The target is the ribosomal silencing factor RsfS from unclassified Elusimicrobiota.

Target sequence: MAPTFRSLGRALARAASDKKADEVVLLDVRKQSPLVEYMIIATVTSPPHLEAVEDAVRKAGRELRCPALRRARPESDSWRVLDFGGILAHFMTEDARRFYNLEKLYHQARPVSWEEERKKAHA

Starting nanobody sequence: QVQLQESGGGLVQAGGSLRLSCAASGRTSSIYAMGWFRQAPGKEREFVAAIDLDDGSTNYADSVKGRFTISRDNAKNTVYLQMNSLKPEDTAVYYCAAAVIDYTGIPSDYWGQGTQVTVSS

In silico complex, binder last:
């Protein structure tokens, strides 16, 4: 059974957190965006850390048979965006996160819990 | 589709003041934040200050807090950086940046060409 975008988003956020991204949030933006349902925002500390977090999130998508479709903006060492169709995953340095401040832009979006990994799926 | 033009750079003595301006033109309705970055020779570009164009809240790098002030005019198309108590370490090219988000929800940015600020000792 293919995951919902909510379930996929929780798995992708978990993958980012497992690779030590900071302040990982998953936002339900369905009321604020006509084209995507969820956003992940995560802070990275360096270009190698950004690459590691991005790679882990891509792998998580592939394992759920929902691979990333593309990077949604030009390559940057401070801000990357992965497009999973209904989900945009943002990886930012602290400086970029302070400047772009997407959480404030989407302050009415409800956060989604993703930390319940002990309830793993049974196959 | 958004153009940014900086002005106000120049040479100033240490302890002096300078005011930078950045005017945005083009499709400005999608801009939600504007700010300043700087790059000194041989260093990486670093964040200086930002202002939210909806509610006016500001954010500053620790190195400039208390000395620099970012502000906007009421039209929200121009932002200013008031730089007081300038130090030689503030010498850099200052870049204006605009953060935009459109109907796709994919954020992007636009950058000015930069303006030189030189602080002599």

All structures and binding outcomes here are computed predictions, not experimental measurements.

The first variant puts phenylalanine in place of the binder's Tyr103, a CDR3 residue that grazes target Pro34. Predicted binding is essentially unaffected, and the parent sequence stays. The new ring also just brushes Pro34, so the hydroxyl seems dispensable.

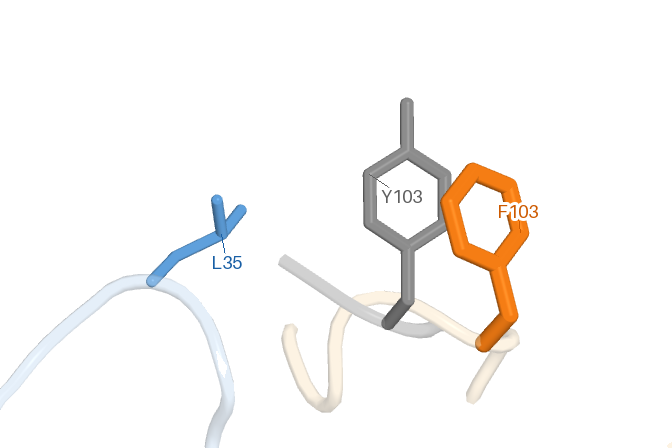
Phenylalanine (orange) in place of Tyr103 (gray), with target Leu35 in blue. Only one of the repeated predictions is pictured each time, with dashes for its possible hydrogen bonds; a bond that most other predictions lack is treated as absent in the text.

Isoleucine goes in place of Pro107, which rests against target Trp79 and Leu102 from CDR3. This leaves the nanobody a stronger predicted binder, and the variant becomes the parent sequence. Ile107 keeps both contacts and adds a backbone hydrogen bond to target Arg73, though binder Ile101 and Ile106 lose their packing on target Tyr106 and Leu88, respectively. Isoleucine may free the backbone while still suiting this hydrophobic patch.

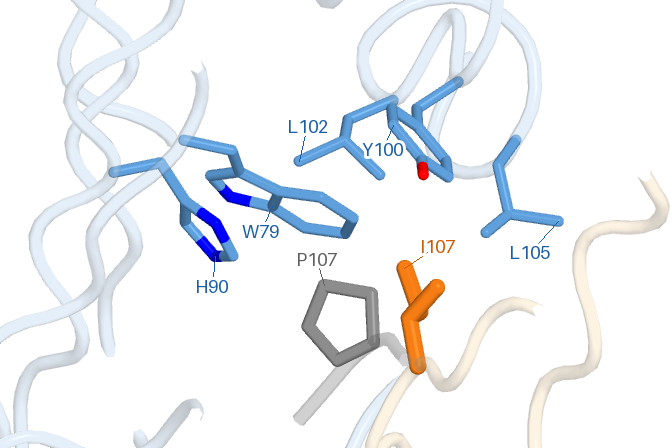
Isoleucine in place of Pro107, with target Trp79 and Leu102.

Four changes are made to the binder: leucine in place of Tyr32, glycine in place of Ala50, threonine in place of Asp55 and leucine in place of Gly105. Tyr32, in CDR1, hydrogen-bonds to the backbone of target Tyr100 and lies against target Leu105. The others respectively pack against target Phe99, form a salt bridge with target Lys104 and skim target Tyr106. The predicted outcome is a steep decline. No reliable pose emerges, though losing the hydroxyl and the charge could contribute.

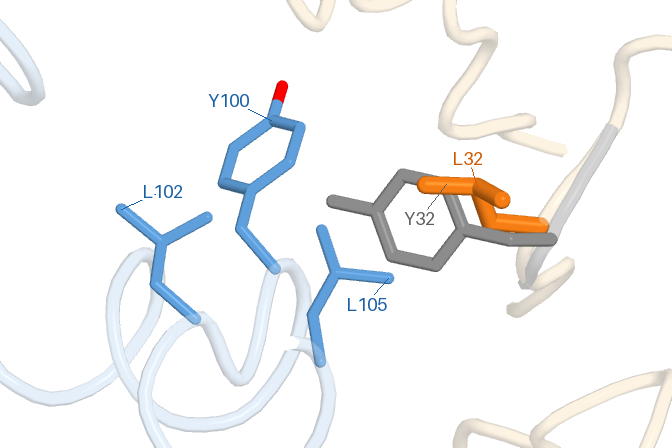
Leucine in place of Tyr32, overlaid on the parent's pose, with target Tyr100 and Leu105.

Leucine goes in place of the binder's Ile107, which contacts target Arg73, Trp79 and Leu102. Under this substitution, the modelled interface becomes weaker. Leucine's contacts are uncertain, but since the two residues are isomers, shape probably matters beyond hydrophobicity.

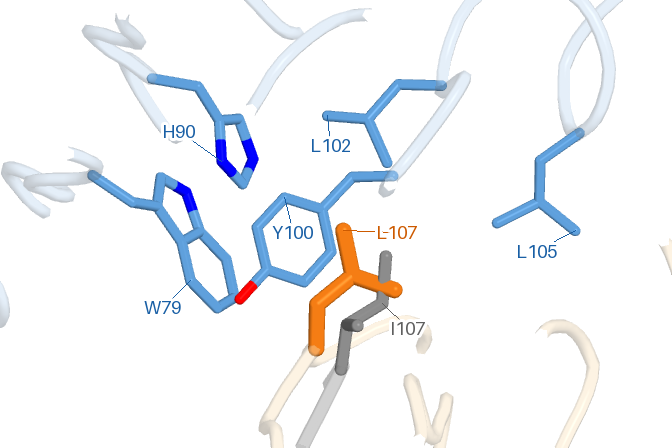
Leucine in place of Ile107, with target Trp79 and Leu102.

The next variant has glycine in place of both Tyr32 and Ala50, valine in place of Gly35 and proline in place of Ala99. Binder Tyr32 meets target Tyr100 and Leu105. Both alanines lie against target Phe99, which Gly35 grazes, and Ala99 also reaches Tyr100. The parent sequence is predicted to be much the better binder. The variant cannot be placed reliably, perhaps because the surface receiving the target's aromatic rings is reshaped.

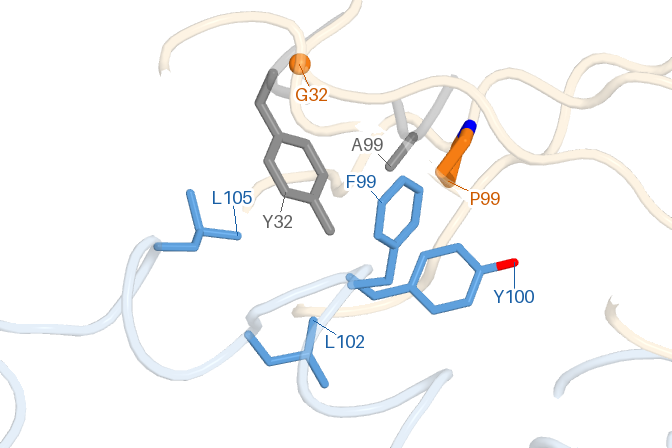
Proline in place of Ala99 and glycine in place of Tyr32, with target Phe99 and Tyr100.

Phenylalanine goes in place of the binder's Ile107, whose side chain sits against target Trp79 and Leu102. As a result, predicted affinity decreases. The pose is unresolved, but a flat ring may fit poorly where a compact, branched side chain sat.

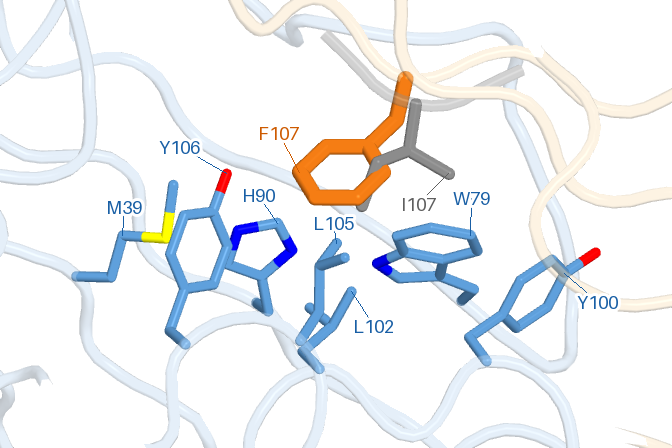
Phenylalanine in place of Ile107, with target Met39, Trp79 and Leu102.

Here tryptophan is examined in place of Ser108, a CDR3 residue in faint contact with target Arg73. Predicted binding is greatly diminished. There is no dependable pose, though the position may simply lack room for so large a ring.

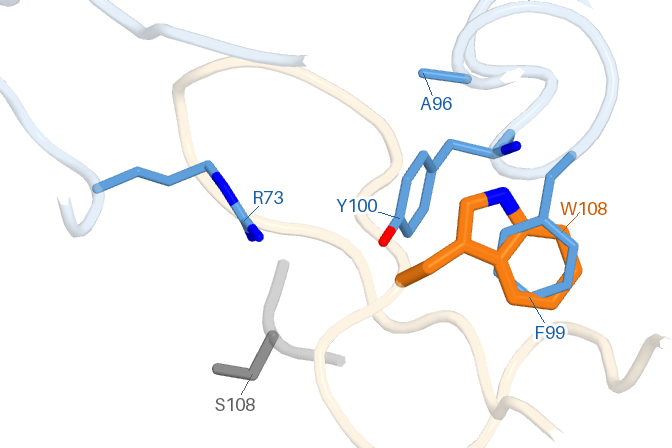
Tryptophan in place of Ser108, overlaid on the parent's pose, with target Arg73 and Tyr100.

CDR3 receives serine in place of both Thr104 and Gly105, valine in place of Ile107 and glycine in place of Ser108. Thr104 leans on target Leu35, and Ile107 contacts target Arg73, Trp79 and Leu102, while Gly105 and Ser108 skim target Tyr106 and Arg73, respectively. This leaves the nanobody about as good a binder in prediction, and the parent sequence stays.

Ser104 and Val107 keep the packing, and Gly108 brushes target Trp79 and Tyr100. Ser105 hydrogen-bonds to target Ser33 and, through backbone, to Tyr106. Target Lys104 gains a salt bridge from binder Asp52 and a hydrogen bond from binder Ser57, but the backbone bond to Arg73 disappears. Gains and losses may cancel, and valine, beta-branched like isoleucine, seems tolerated in this combination.

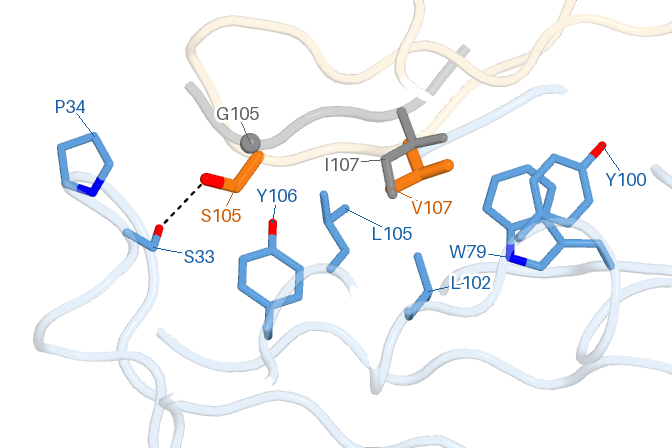
Valine in place of Ile107 and serine in place of Gly105, with target Ser33, Trp79 and Tyr106.

The binder is changed to carry asparagine in place of Asp52, serine in place of both Asp54 and Asp102, and glycine in place of Thr104. Asp52, in CDR2, lies against target Lys104 and Thr104 against target Leu35, while the others have no lasting contact. The outcome for predicted binding is a sharp decline. No trustworthy pose results, but removing three negative charges may weaken attraction to the target's basic residues.

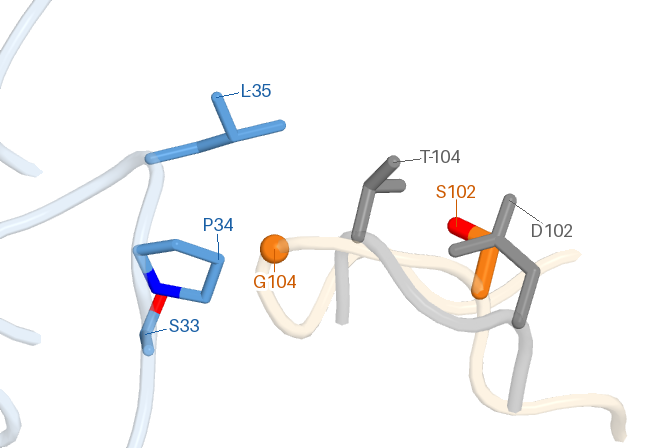
Glycine in place of Thr104 and serine in place of Asp102, with target Pro34 and Leu35.

Arginine goes in place of the binder's Tyr32, which bonds to the backbone of target Tyr100 and rests on target Leu105. Under this substitution, the modelled interface becomes far weaker. Its geometry is uncertain, but a flexible, charged chain is probably a poor match for the leucine.

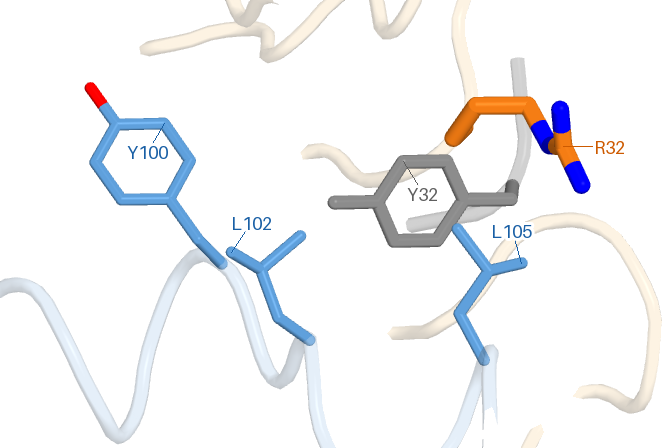
Arginine in place of Tyr32, with target Tyr100 and Leu105.

Tyrosine goes in place of Ile107, the binder's contact with target Trp79 and Leu102. With this substitution, the parent sequence is expected to be by far the better binder. No pose is convincing, though tyrosine may combine phenylalanine's bulk with the cost of burying a hydroxyl.

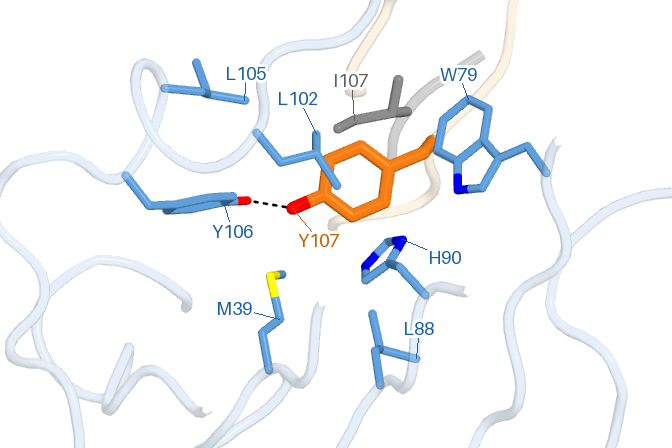
Tyrosine in place of Ile107, with target Trp79, Leu88 and Leu102.

Arginine goes in place of the binder's Tyr103, which only skims target Pro34. As a result, predicted affinity increases, and this variant becomes the parent sequence. Arg103 touches Pro34 just as lightly, and binder Ile107 loses its packing against target Leu102, so the contacts do not explain the gain.

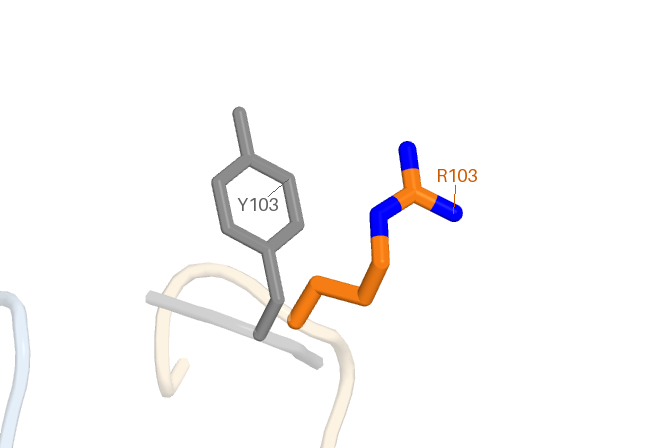
Arginine in place of Tyr103, with no target residue near enough to draw.

Here methionine is examined in place of the binder's Tyr32, the partner of target Tyr100 and Leu105. Predicted binding is severely diminished, with no reliable pose. Methionine is hydrophobic but lacks the ring and hydroxyl, as does every other replacement tried here, suggesting that one or both matter.

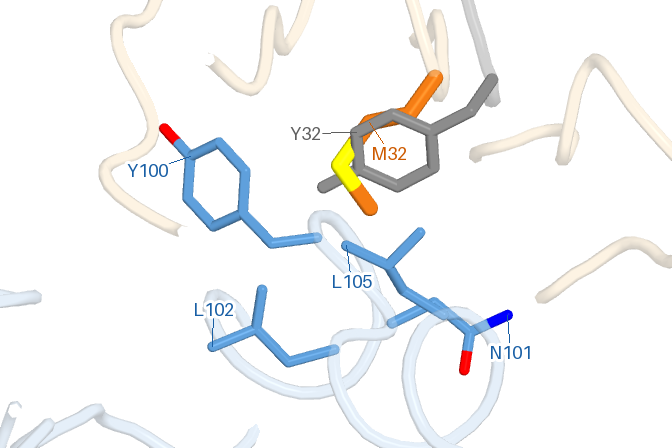
Methionine in place of Tyr32, with target Tyr100 and Leu105.

Another variant combines asparagine in place of Asp52, serine in place of Asp54, threonine in place of Val100 and valine in place of Ile101. Of these binder residues, only Asp52 and Ile101 make steady contacts, with target Lys104 and Leu105, respectively. The set leaves the nanobody a much weaker predicted binder.

Val101 still meets Leu105, but Asn52 only grazes target Asn101 and Lys104. Binder Asn59 gains a hydrogen bond to the backbone of target Arg98, while binder Phe47 loses its backbone bond to target Asp95 and binder Asp109 its packing on target Tyr100. Lost charge near Lys104 is a plausible cause, though no variant isolates it.

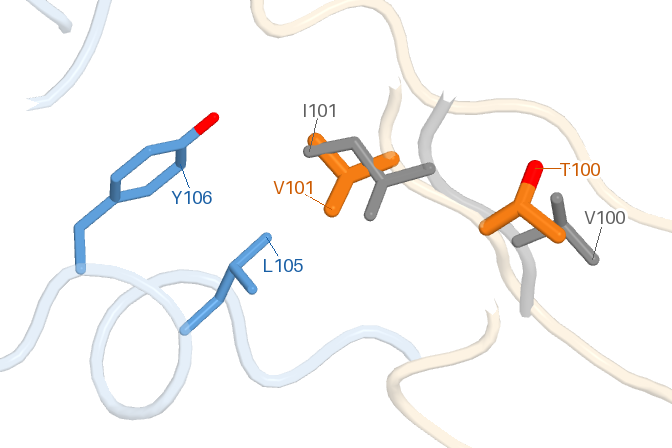
Valine in place of Ile101 and threonine in place of Val100, with target Leu105 and Tyr106.

Four changes are made to the binder: asparagine in place of Ala33, aspartate in place of Ser57, serine in place of Asp102 and glycine in place of Thr104. Ala33 lightly touches target Phe99, Ser57 target Lys104, and Thr104 target Pro34 and Leu35, while Asp102 has no steady partner. The predicted outcome is an improvement, and all four enter the parent sequence.

Asn33 hydrogen-bonds to the backbone of Phe99, and binder Asp57 and Asp52 form salt bridges with Lys104, the latter instead of packing against it. Ser102 and Gly104 add no contacts. Binder Ile107 gains target Leu105 and Tyr106, while binder Ala50 loses Phe99 and binder Asp62 its salt bridge to target Arg98. The new polar bonds probably help, but no single substitution can be credited.

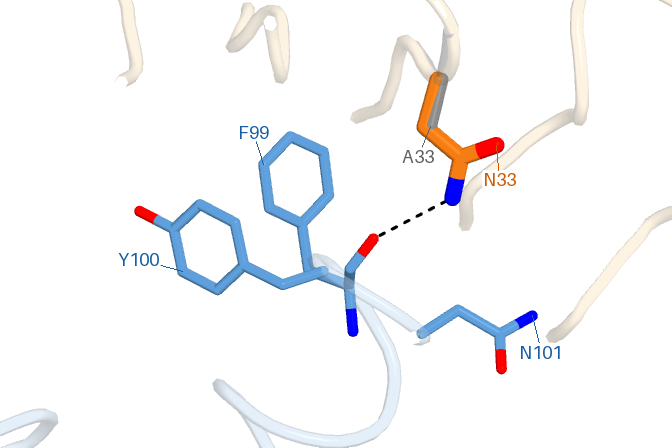
Asparagine in place of Ala33, with target Phe99, Tyr100 and Asn101.

Glutamine goes in place of Asp109, a CDR3 residue that forms a salt bridge with target Arg73 and both hydrogen-bonds to and rests on target Tyr100. Under this substitution, the modelled interface becomes far weaker. Gln109 lies against target Phe99 and Tyr100 but makes neither polar bond, and binder Ile107 trades target Leu105 and Tyr106 for Tyr100. Packing apparently cannot replace the carboxylate.

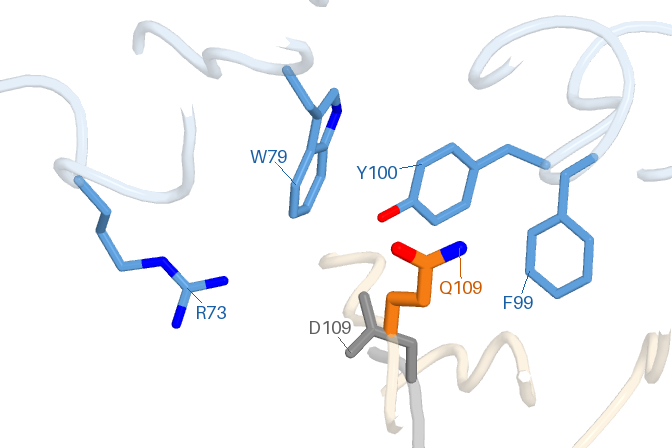
Glutamine in place of Asp109, with target Arg73, Phe99 and Tyr100.

The best design carries Asn33, Asp57, Ser102, Arg103, Gly104 and Ile107. It is predicted to bind far better than the starting nanobody, with moderate confidence in the modelled interface.

Final sequence: QVQLQESGGGLVQAGGSLRLSCAASGRTSSIYNMGWFRQAPGKEREFVAAIDLDDGDTNYADSVKGRFTISRDNAKNTVYLQMNSLKPEDTAVYYCAAAVISRGGIISDYWGQGTQVTVSS

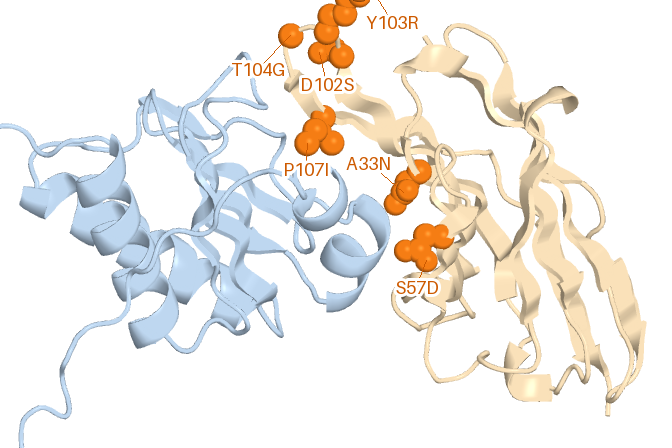
The final complex, with the target pale blue, the binder pale orange and side chains that differ from the start as orange spheres.

The predictions favor a binder that surrounds target Phe99 and Tyr100 with aromatic framework residues, Phe37 and Phe47, and small ones, Ala97 and Ala99, while Tyr32 and Asn33 bond to the target's backbone. They favor acidic side chains at binder positions 52, 55 and 57 around target Lys104, and at 109 opposite target Arg73. Binder position 107 does best with a beta-branched hydrophobic residue against target Trp79, and arginine helps at 103 for unclear reasons. They disfavor replacing the binder's Tyr32 or Asp109, putting leucine or an aromatic ring at 107 or tryptophan at 108, and combinations that remove both Asp52 and Asp54.